# Design review: a minibinder for a Paracoccaceae BLUF domain-containing protein

Target sequence: MEHLFTASYRSLARLEHPVDDIAAILTRSQERNRFFGITSLLLFDGRFFLQTIEGPARHVRELLSCIMTDSRHDDVVPFGISDIAERRFPAWQLKLIGPNASAQIAPDLPVMAFTEERLCEVHRSARALARTPVFRTSRRRPGGLI

Starting binder sequence: MKVTINGIEFDIEFEYPDQEDDPPFSALIAKADYERNGRVHSLAHVALGVKPTEERKEELLKKLYEKMLEVASQ

Here is the predicted structure of the unmutated complex.
Amino acid sequence: MEHLFTASYRSLARLEHPVDDIAAILTRSQERNRFFGITSLLLFDGRFFLQTIEGPARHVRELLSCIMTDSRHDDVVPFGISDIAERRFPAWQLKLIGPNASAQIAPDLPVMAFTEERLCEVHRSARALARTPVFRTSRRRPGGLI
Amino acid sequence: MKVTINGIEFDIEFEYPDQEDDPPFSALIAKADYERNGRVHSLAHVALGVKPTEERKEELLKKLYEKMLEVASQ
């Protein structure tokens, strides 16, 4: 039986080139998270990050440690750290919620209460807005493959 | 889609942005999964702020293929 762990944080982004920097984060996270069995959600509202990571406890703790010292953000506030019975985002190595959607889901992100209740509300809203891409195995329609 | 290079089988897929995603941050993701020594690995390239046109998918696939060749030559 897999022992699952979760951790969240809110931070102040320090990106020189936000679009390129976030593309690099997404690229690395797809590869790293697949390997370590991590699934996650990342909100970026244009100023702040909110991220929830989940997976095997050792790997979640190791990733959180790396996050705490990452130079691409400051003022990192970890919270929502616990064991969990099942994944909240099993389909997403990392799902990005950009500024417009983040303003809908978590307009309070700059002054967010660091509570489980508020975090769960954000998670529900994110899952309701974001959809798993239809082409997990190949594609949902013809064309576009080699 | 499956591609084999030097005996390594890569399972390639694309993840497309939703129409209502933030355009500068809407993500087109190309991934190639492969197995080595009983472990699953993933190679990826992500493009933000682009429409998922055939041209953009070809660009991502070319970059992904470069990574696949690197892995297969090890």
């Amino acid at each position: 039986m897999e022992h699952l762990f979760t951790a969240s944080y809110r931070s102040l982004a320090r990106l020189e080139h936000p679009v390129d920097d976030i593309a690099a984060i997404l690229t690395r996270s797809q590869e790293r998270n697949r390997f370590f069995g991590i699934t996650s959600l990342l909100l970026f509202d244009g100023r702040f990050f909110l991220q929830t990571i989940e997976g095997p406890a050792r790997h979640v703790r190791e990733l959180l440690s790396c996050i705490m010292t990452d130079s691409r953000h400051d003022d990192v506030v970890p919270f929502g750290i616990s064991d969990i019975a099942e994944r909240r985002f099993p389909a997403w190595q990392l799902k990005l919620i950009g500024p417009n959607a983040s303003a809908q889901i978590a307009p309070d992100l700059p002054v967010m209460a660091f509570t489980e209740e508020r975090l769960c509300e954000v998670h529900r809203s994110a899952r309701a807005l974001a959809r798993t891409p239809v082409f997990r195995t190949s594609r949902r329609r013809p064309g576009g493959l080699i | 889609m499956k591609v084999t290079i030097n005996g390594i089988e890569f399972d390639i897929e694309f993840e497309y942005p939703d129409q209502e995603d933030d355009p500068p941050f809407s993500a087109l993701i190309a991934k190639a999964d492969y197995e080595r020594n009983g472990r699953v690995h993933s190679l990826a390239h992500v493009a933000l702020g682009v429409k998922p046109t055939e041209e953009r998918k070809e660009e991502l696939l070319k970059k992904l293929y470069e990574k696949m060749l690197e892995v297969a030559s090890q």

All structures and changes in binding described here were predicted by computation, and none was measured.

## Trial 1: Tyr16→Lys

Taken alone, the Tyr16→Lys variant was predicted to bind about as tightly as the starting design, which remained the template, meaning the best design so far. Neither residue made steady contact with the target from this loop position, which may explain the tolerance, although the pose shifted.

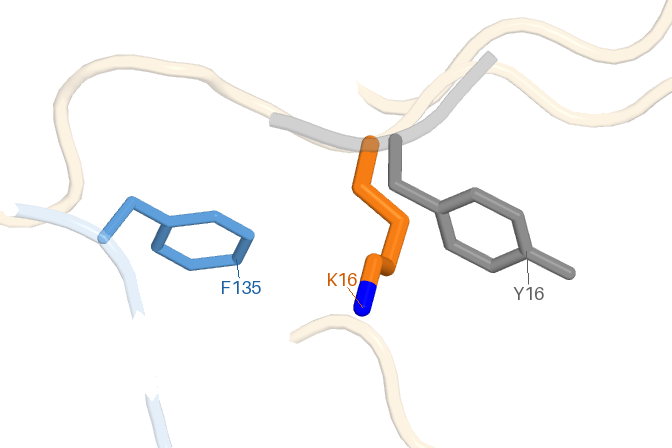
Tyr16→Lys and target Phe135, with the old side chain gray, the new one orange and the target residue blue. Each close-up shows one of several predicted models, with close polar atoms joined by dashes; the text counts only contacts that most of the models share.

## Trial 2: Ile29→Val

Predicted binding after Ile29→Val was about the same, and the template stayed. Both side chains rested against target Gln30 from the binder's third strand, so isoleucine's extra carbon apparently added little.

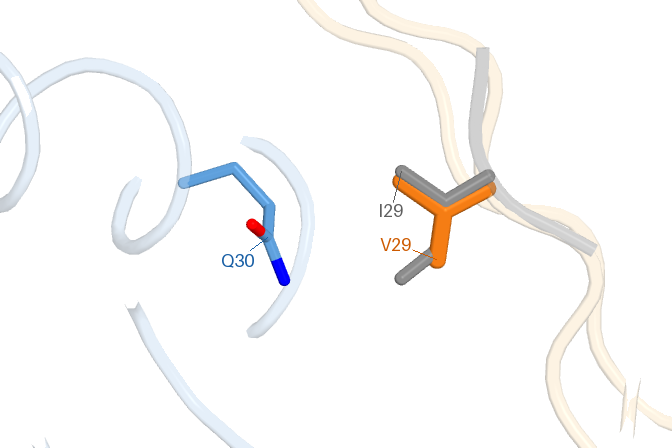
Ile29→Val with target Gln30.

## Trial 3: Asp21→Leu

The binder was altered by Asp21→Leu. Its modelled grip tightened, and the variant became the template. The loop aspartate had no steady partner, whereas leucine packed against target Ala101 and hydrogen-bonded through its backbone to target Asn100. The pose shifted, and binder Gln19 gained a hydrogen bond to the backbone of target Leu96. Both nonpolar contact and a better-seated loop may have contributed.

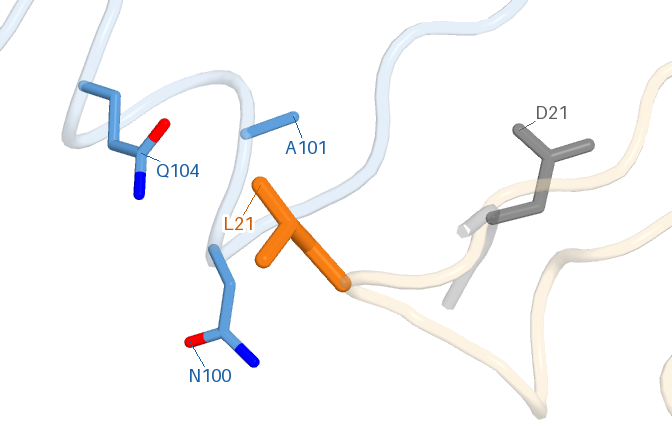
Asp21→Leu with target Asn100, Ala101 and Gln104, the old binder superimposed on the new pose.

## Trial 4: Arg39→Lys

On its own, Arg39→Lys was expected to bind about as tightly as the template and was not adopted. Lysine kept this fourth-strand position against target Phe35 but lacked arginine's hydrogen bond to that residue's backbone. Binder Gln19 also lost its bond to target Leu96, so neither bond appeared essential.

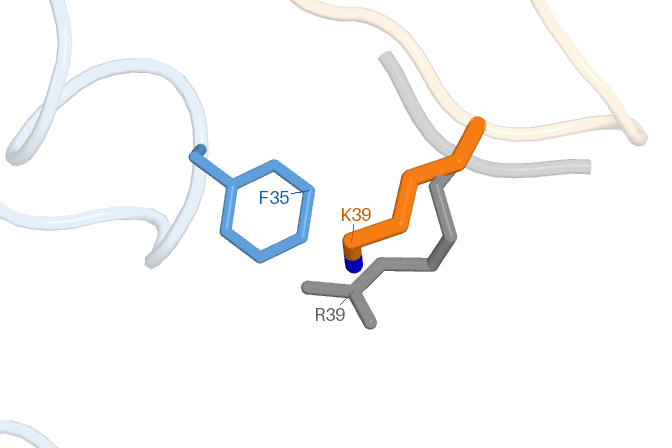
Arg39→Lys with target Phe35.

## Trial 5: Leu48→Val

Computed binding after Leu48→Val was far weaker, so leucine stayed. Valine still touched Val19, Ile22 and Ala23 on the target helix, but the pose moved, and binder Gln19 and Phe25 lost their contacts with target Leu96. The shorter side chain may have reached this hydrophobic patch from the fourth strand only by displacing other parts of the interface.

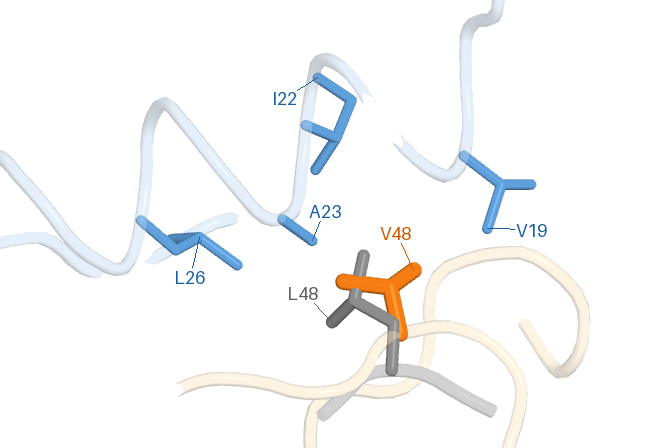
Leu48→Val with target Val19, Ile22, Ala23 and Leu26.

## Trial 6: Ala27→Val

The binder was changed by Ala27→Val. Its predicted hold stayed much as it was, and the template was kept. Alanine, on the third strand, only grazed target Leu26, while valine packed against both Leu26 and Leu96. In the shifted pose, binder Leu21 reached target Leu129 but lost its bond to Asn100, and binder Gln19 and Phe25 let go of target Leu96. Gains and losses plausibly cancelled.

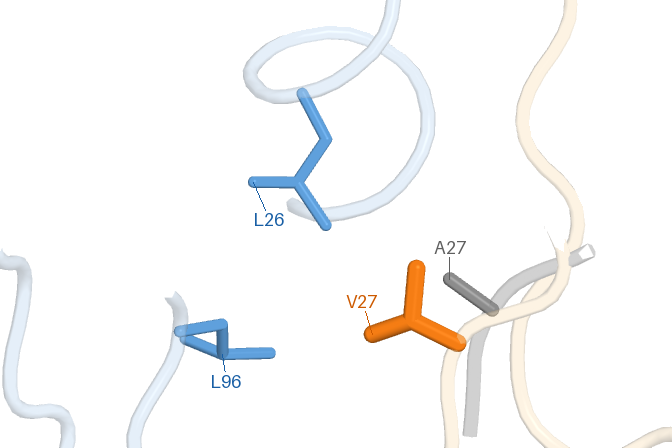
Ala27→Val with target Leu26 and Leu96.

## Trial 7: Met1→Asp

Taken alone, the Met1→Asp variant was predicted to bind less tightly than the template and was dropped. Neither residue steadily touched the target from the first strand. Nevertheless, the pose changed, costing binder Gln19 its bond to target Leu96, and binder Leu21 its bond to target Asn100 and its packing against Ala101. The contacts did not explain how the mutation caused this.

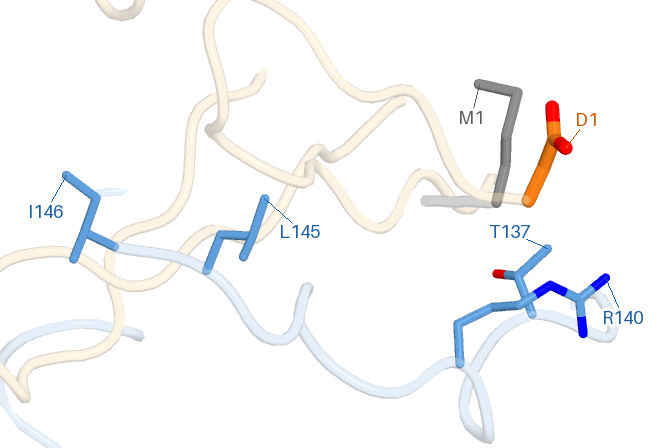
Met1→Asp with target Thr137, Arg140, Leu145 and Ile146.

## Trial 8: Glu13→Asp + Leu21→His + Pro24→Arg

Modelled binding after Glu13→Asp + Leu21→His + Pro24→Arg was far weaker, and none of the three was kept. In the template, Glu13 had no steady contact, Leu21 engaged target Asn100 and Ala101, and Pro24 brushed target Val19. The variant could not be placed reliably on the target. Losing the leucine was a plausible cause, but the mutations were not tested separately.

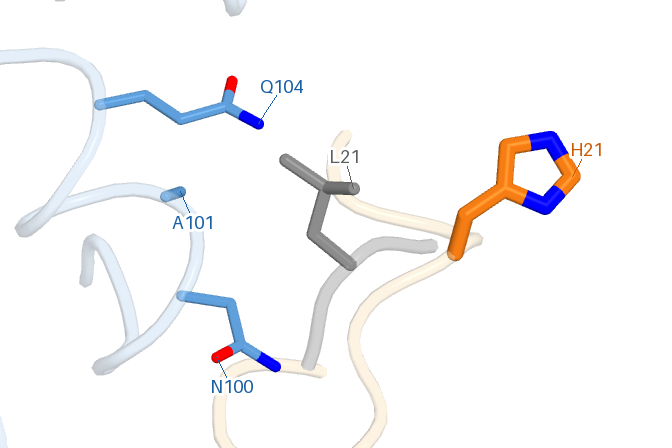
Leu21→His with target Asn100, Ala101 and Gln104, the variant superimposed on the template's pose.

## Trial 9: Gln19→Ile

The binder was altered by Gln19→Ile. Its predicted grip loosened greatly, so glutamine was retained. From its loop, glutamine had hydrogen-bonded to the backbone of target Leu96 and Gly98, while isoleucine found no lasting contact. The pose shifted, separating binder Leu21 from target Ala101 and binder Phe25 from target Leu96. Isoleucine probably suffered from giving up the hydrogen bonds without supplying packing in return.

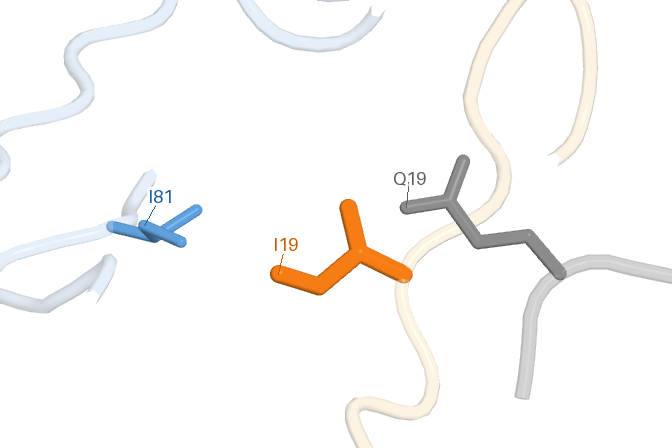
Gln19→Ile with target Ile81, the old binder superimposed on the new pose.

## Trial 10: Ala27→Gly

By itself, Ala27→Gly was computed to bind far less tightly than the template and was discarded. No dependable pose emerged, and alanine's faint contact with target Leu26 seemed too small to explain the loss. Glycine's flexibility may have destabilized the third strand.

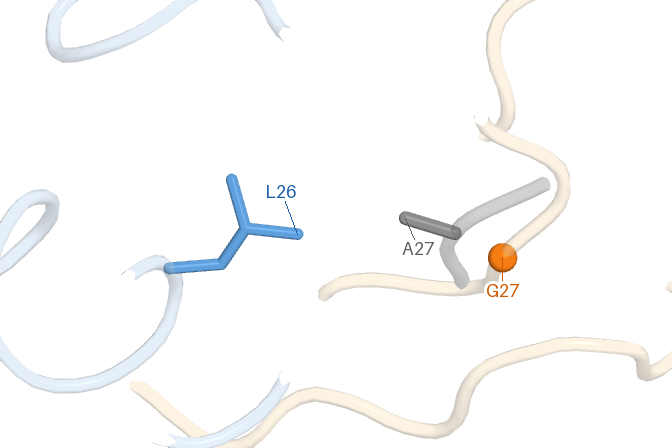
Ala27→Gly with target Leu26, the variant overlaid on the template's pose.

## Trial 11: Ser42→Arg

Predicted binding after Ser42→Arg was stronger, making this the new template. Serine, on the fourth strand, had touched only target Arg34. Arginine lay against target Gln30, Glu31 and Arg34 and hydrogen-bonded to Gln30 and Gln93, while binder Lys31 gave up its contacts with those glutamines as the pose shifted. Arginine's reach and multiple hydrogen-bond donors apparently outweighed the nearby positive charge of Arg34.

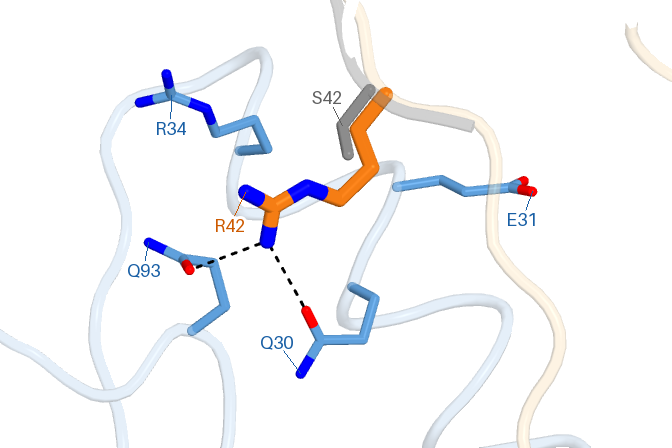
Ser42→Arg with target Gln30, Glu31, Arg34 and Gln93.

## Trial 12: Pro17→Asp

The binder was modified by Pro17→Asp. Its modelled hold weakened sharply, and the template stayed. Proline had only skimmed target Lys95, and the variant's placement was uncertain, so the contacts offered no explanation. Proline's rigidity may have helped organize this particular loop sequence.

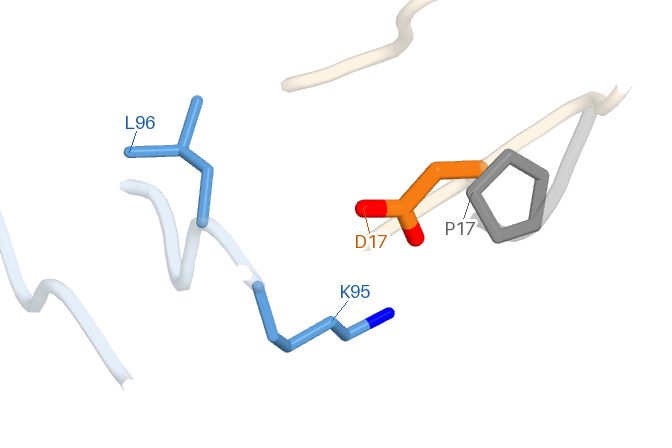
Pro17→Asp with target Lys95 and Leu96, the variant overlaid on the template's pose.

## Trial 13: Pro24→Glu + Ala27→Glu + Arg39→Lys

Taken together, Pro24→Glu + Ala27→Glu + Arg39→Lys gave a variant predicted to bind more tightly, and all three entered the template. Glu24, like proline, scarcely met target Val19. Glu27 packed against target Leu26, which alanine had only grazed, and Lys39 preserved arginine's packing and hydrogen bond with target Phe35.

Elsewhere, binder Asp22 gained a hydrogen bond to target Asn100, and binder Phe25 and Leu48 gained packing against target Gly98 and Leu26, respectively. This suggested a closer overall fit, but no single mutation could be credited.

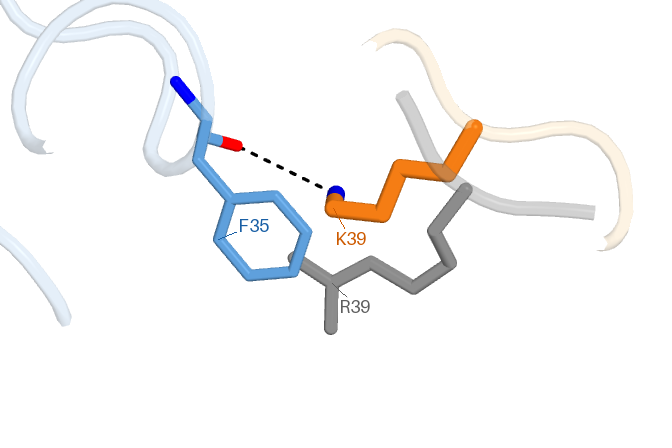
Arg39→Lys with target Phe35.

## Trial 14: Glu13→Gln

Computed binding after Glu13→Gln was about the same, leaving the template unchanged. Neither residue held a steady target contact from the second strand, so the negative charge seemed dispensable.

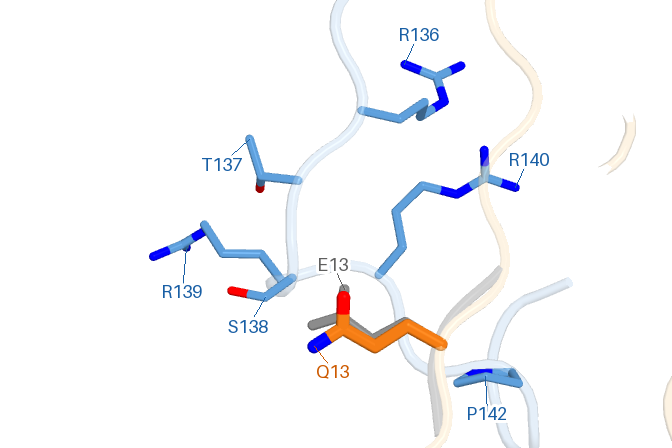
Glu13→Gln with target Arg136, Thr137, Ser138, Arg139, Arg140 and Pro142.

## Trial 15: Pro17→Asp + Gln19→Leu + Val46→Ser

The binder was altered by Pro17→Asp + Gln19→Leu + Val46→Ser. Its predicted grip remained about as it was, and the mutations were not carried forward. Asp17 went beyond proline's light touch, forming a salt bridge with target Lys95 and packing against Trp92. Leu19 exchanged glutamine's hydrogen bonds for packing against target Leu96. Ser46 kept the backbone hydrogen bond to target Thr27 but lost valine's packing against Leu26 and Thr27, and binder Phe25 lost contact with target Gly98.

The new contacts may have offset the losses. Pro17→Asp had been very costly alone, so its effect evidently depended on the accompanying mutations.

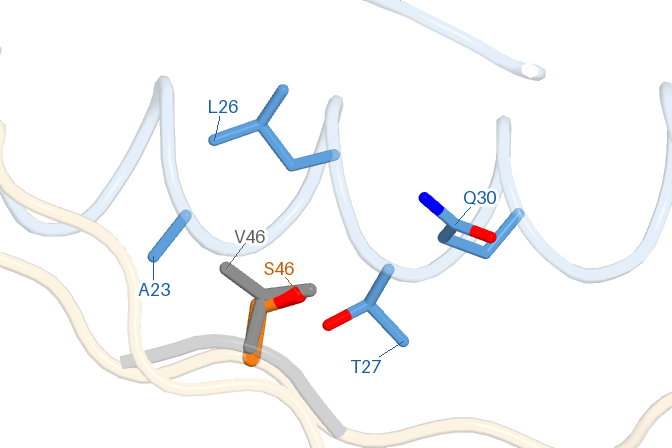
Val46→Ser with target Ala23, Leu26, Thr27 and Gln30.

## Trial 16: Val46→Glu

Taken alone, the Val46→Glu variant was expected to bind far less tightly than the template and was set aside. Valine had packed against target Leu26 and Thr27, with its backbone bonded to Thr27, whereas the variant had no reliable pose. Because small, polar serine had been tolerated in combination, glutamate's length or charge against the helix seemed a likelier problem than polarity alone.

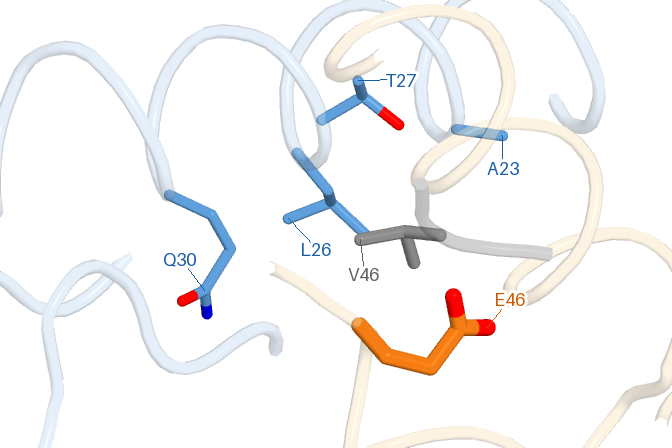
Val46→Glu with target Ala23, Leu26, Thr27 and Gln30, the variant overlaid on the template's pose.

## The resulting design and what the target favored

The best design came from trial 13 and was predicted to bind far better than the start. It carried Asp21→Leu + Pro24→Glu + Ala27→Glu + Arg39→Lys + Ser42→Arg, and its interface was modelled with confidence.

Final binder sequence: MKVTINGIEFDIEFEYPDQELDPEFSELIAKADYERNGKVHRLAHVALGVKPTEERKEELLKKLYEKMLEVASQ

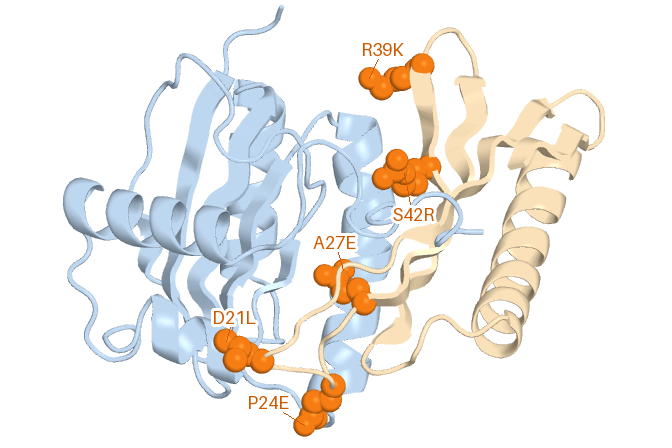
The final complex, with the target pale blue, the binder pale orange and the side chains that differ from the start as orange spheres.

The predictions favored a binder sheet laid along the target helix from Val19 to Phe35. The hydrophobic end suited nonpolar side chains, with binder Leu48 covering target Val19, Ile22, Ala23 and Leu26, and compact binder Val46 and Ala44 making backbone hydrogen bonds to target Thr27 and Glu31. The polar stretch suited charged partners: binder Arg42 bonded to target Gln30 and Gln93, while binder Asp33 and Lys67, neither of them varied, formed salt bridges with target Arg34 and Glu31. Either arginine or lysine at binder position 39 served against target Phe35.

Along target Leu96 to Gln104, the predictions favored a binder loop that mixed hydrogen bonds from Gln19 and Asp22 with hydrophobic packing from Leu21 and Phe25. Among single mutations in the binder, they disfavored a shorter valine at 48, glutamate at 46, glycine at 27, isoleucine at 19 and aspartate at 1 or 17, even though positions 1, 17 and 27 had made little or no contact with the target when tested.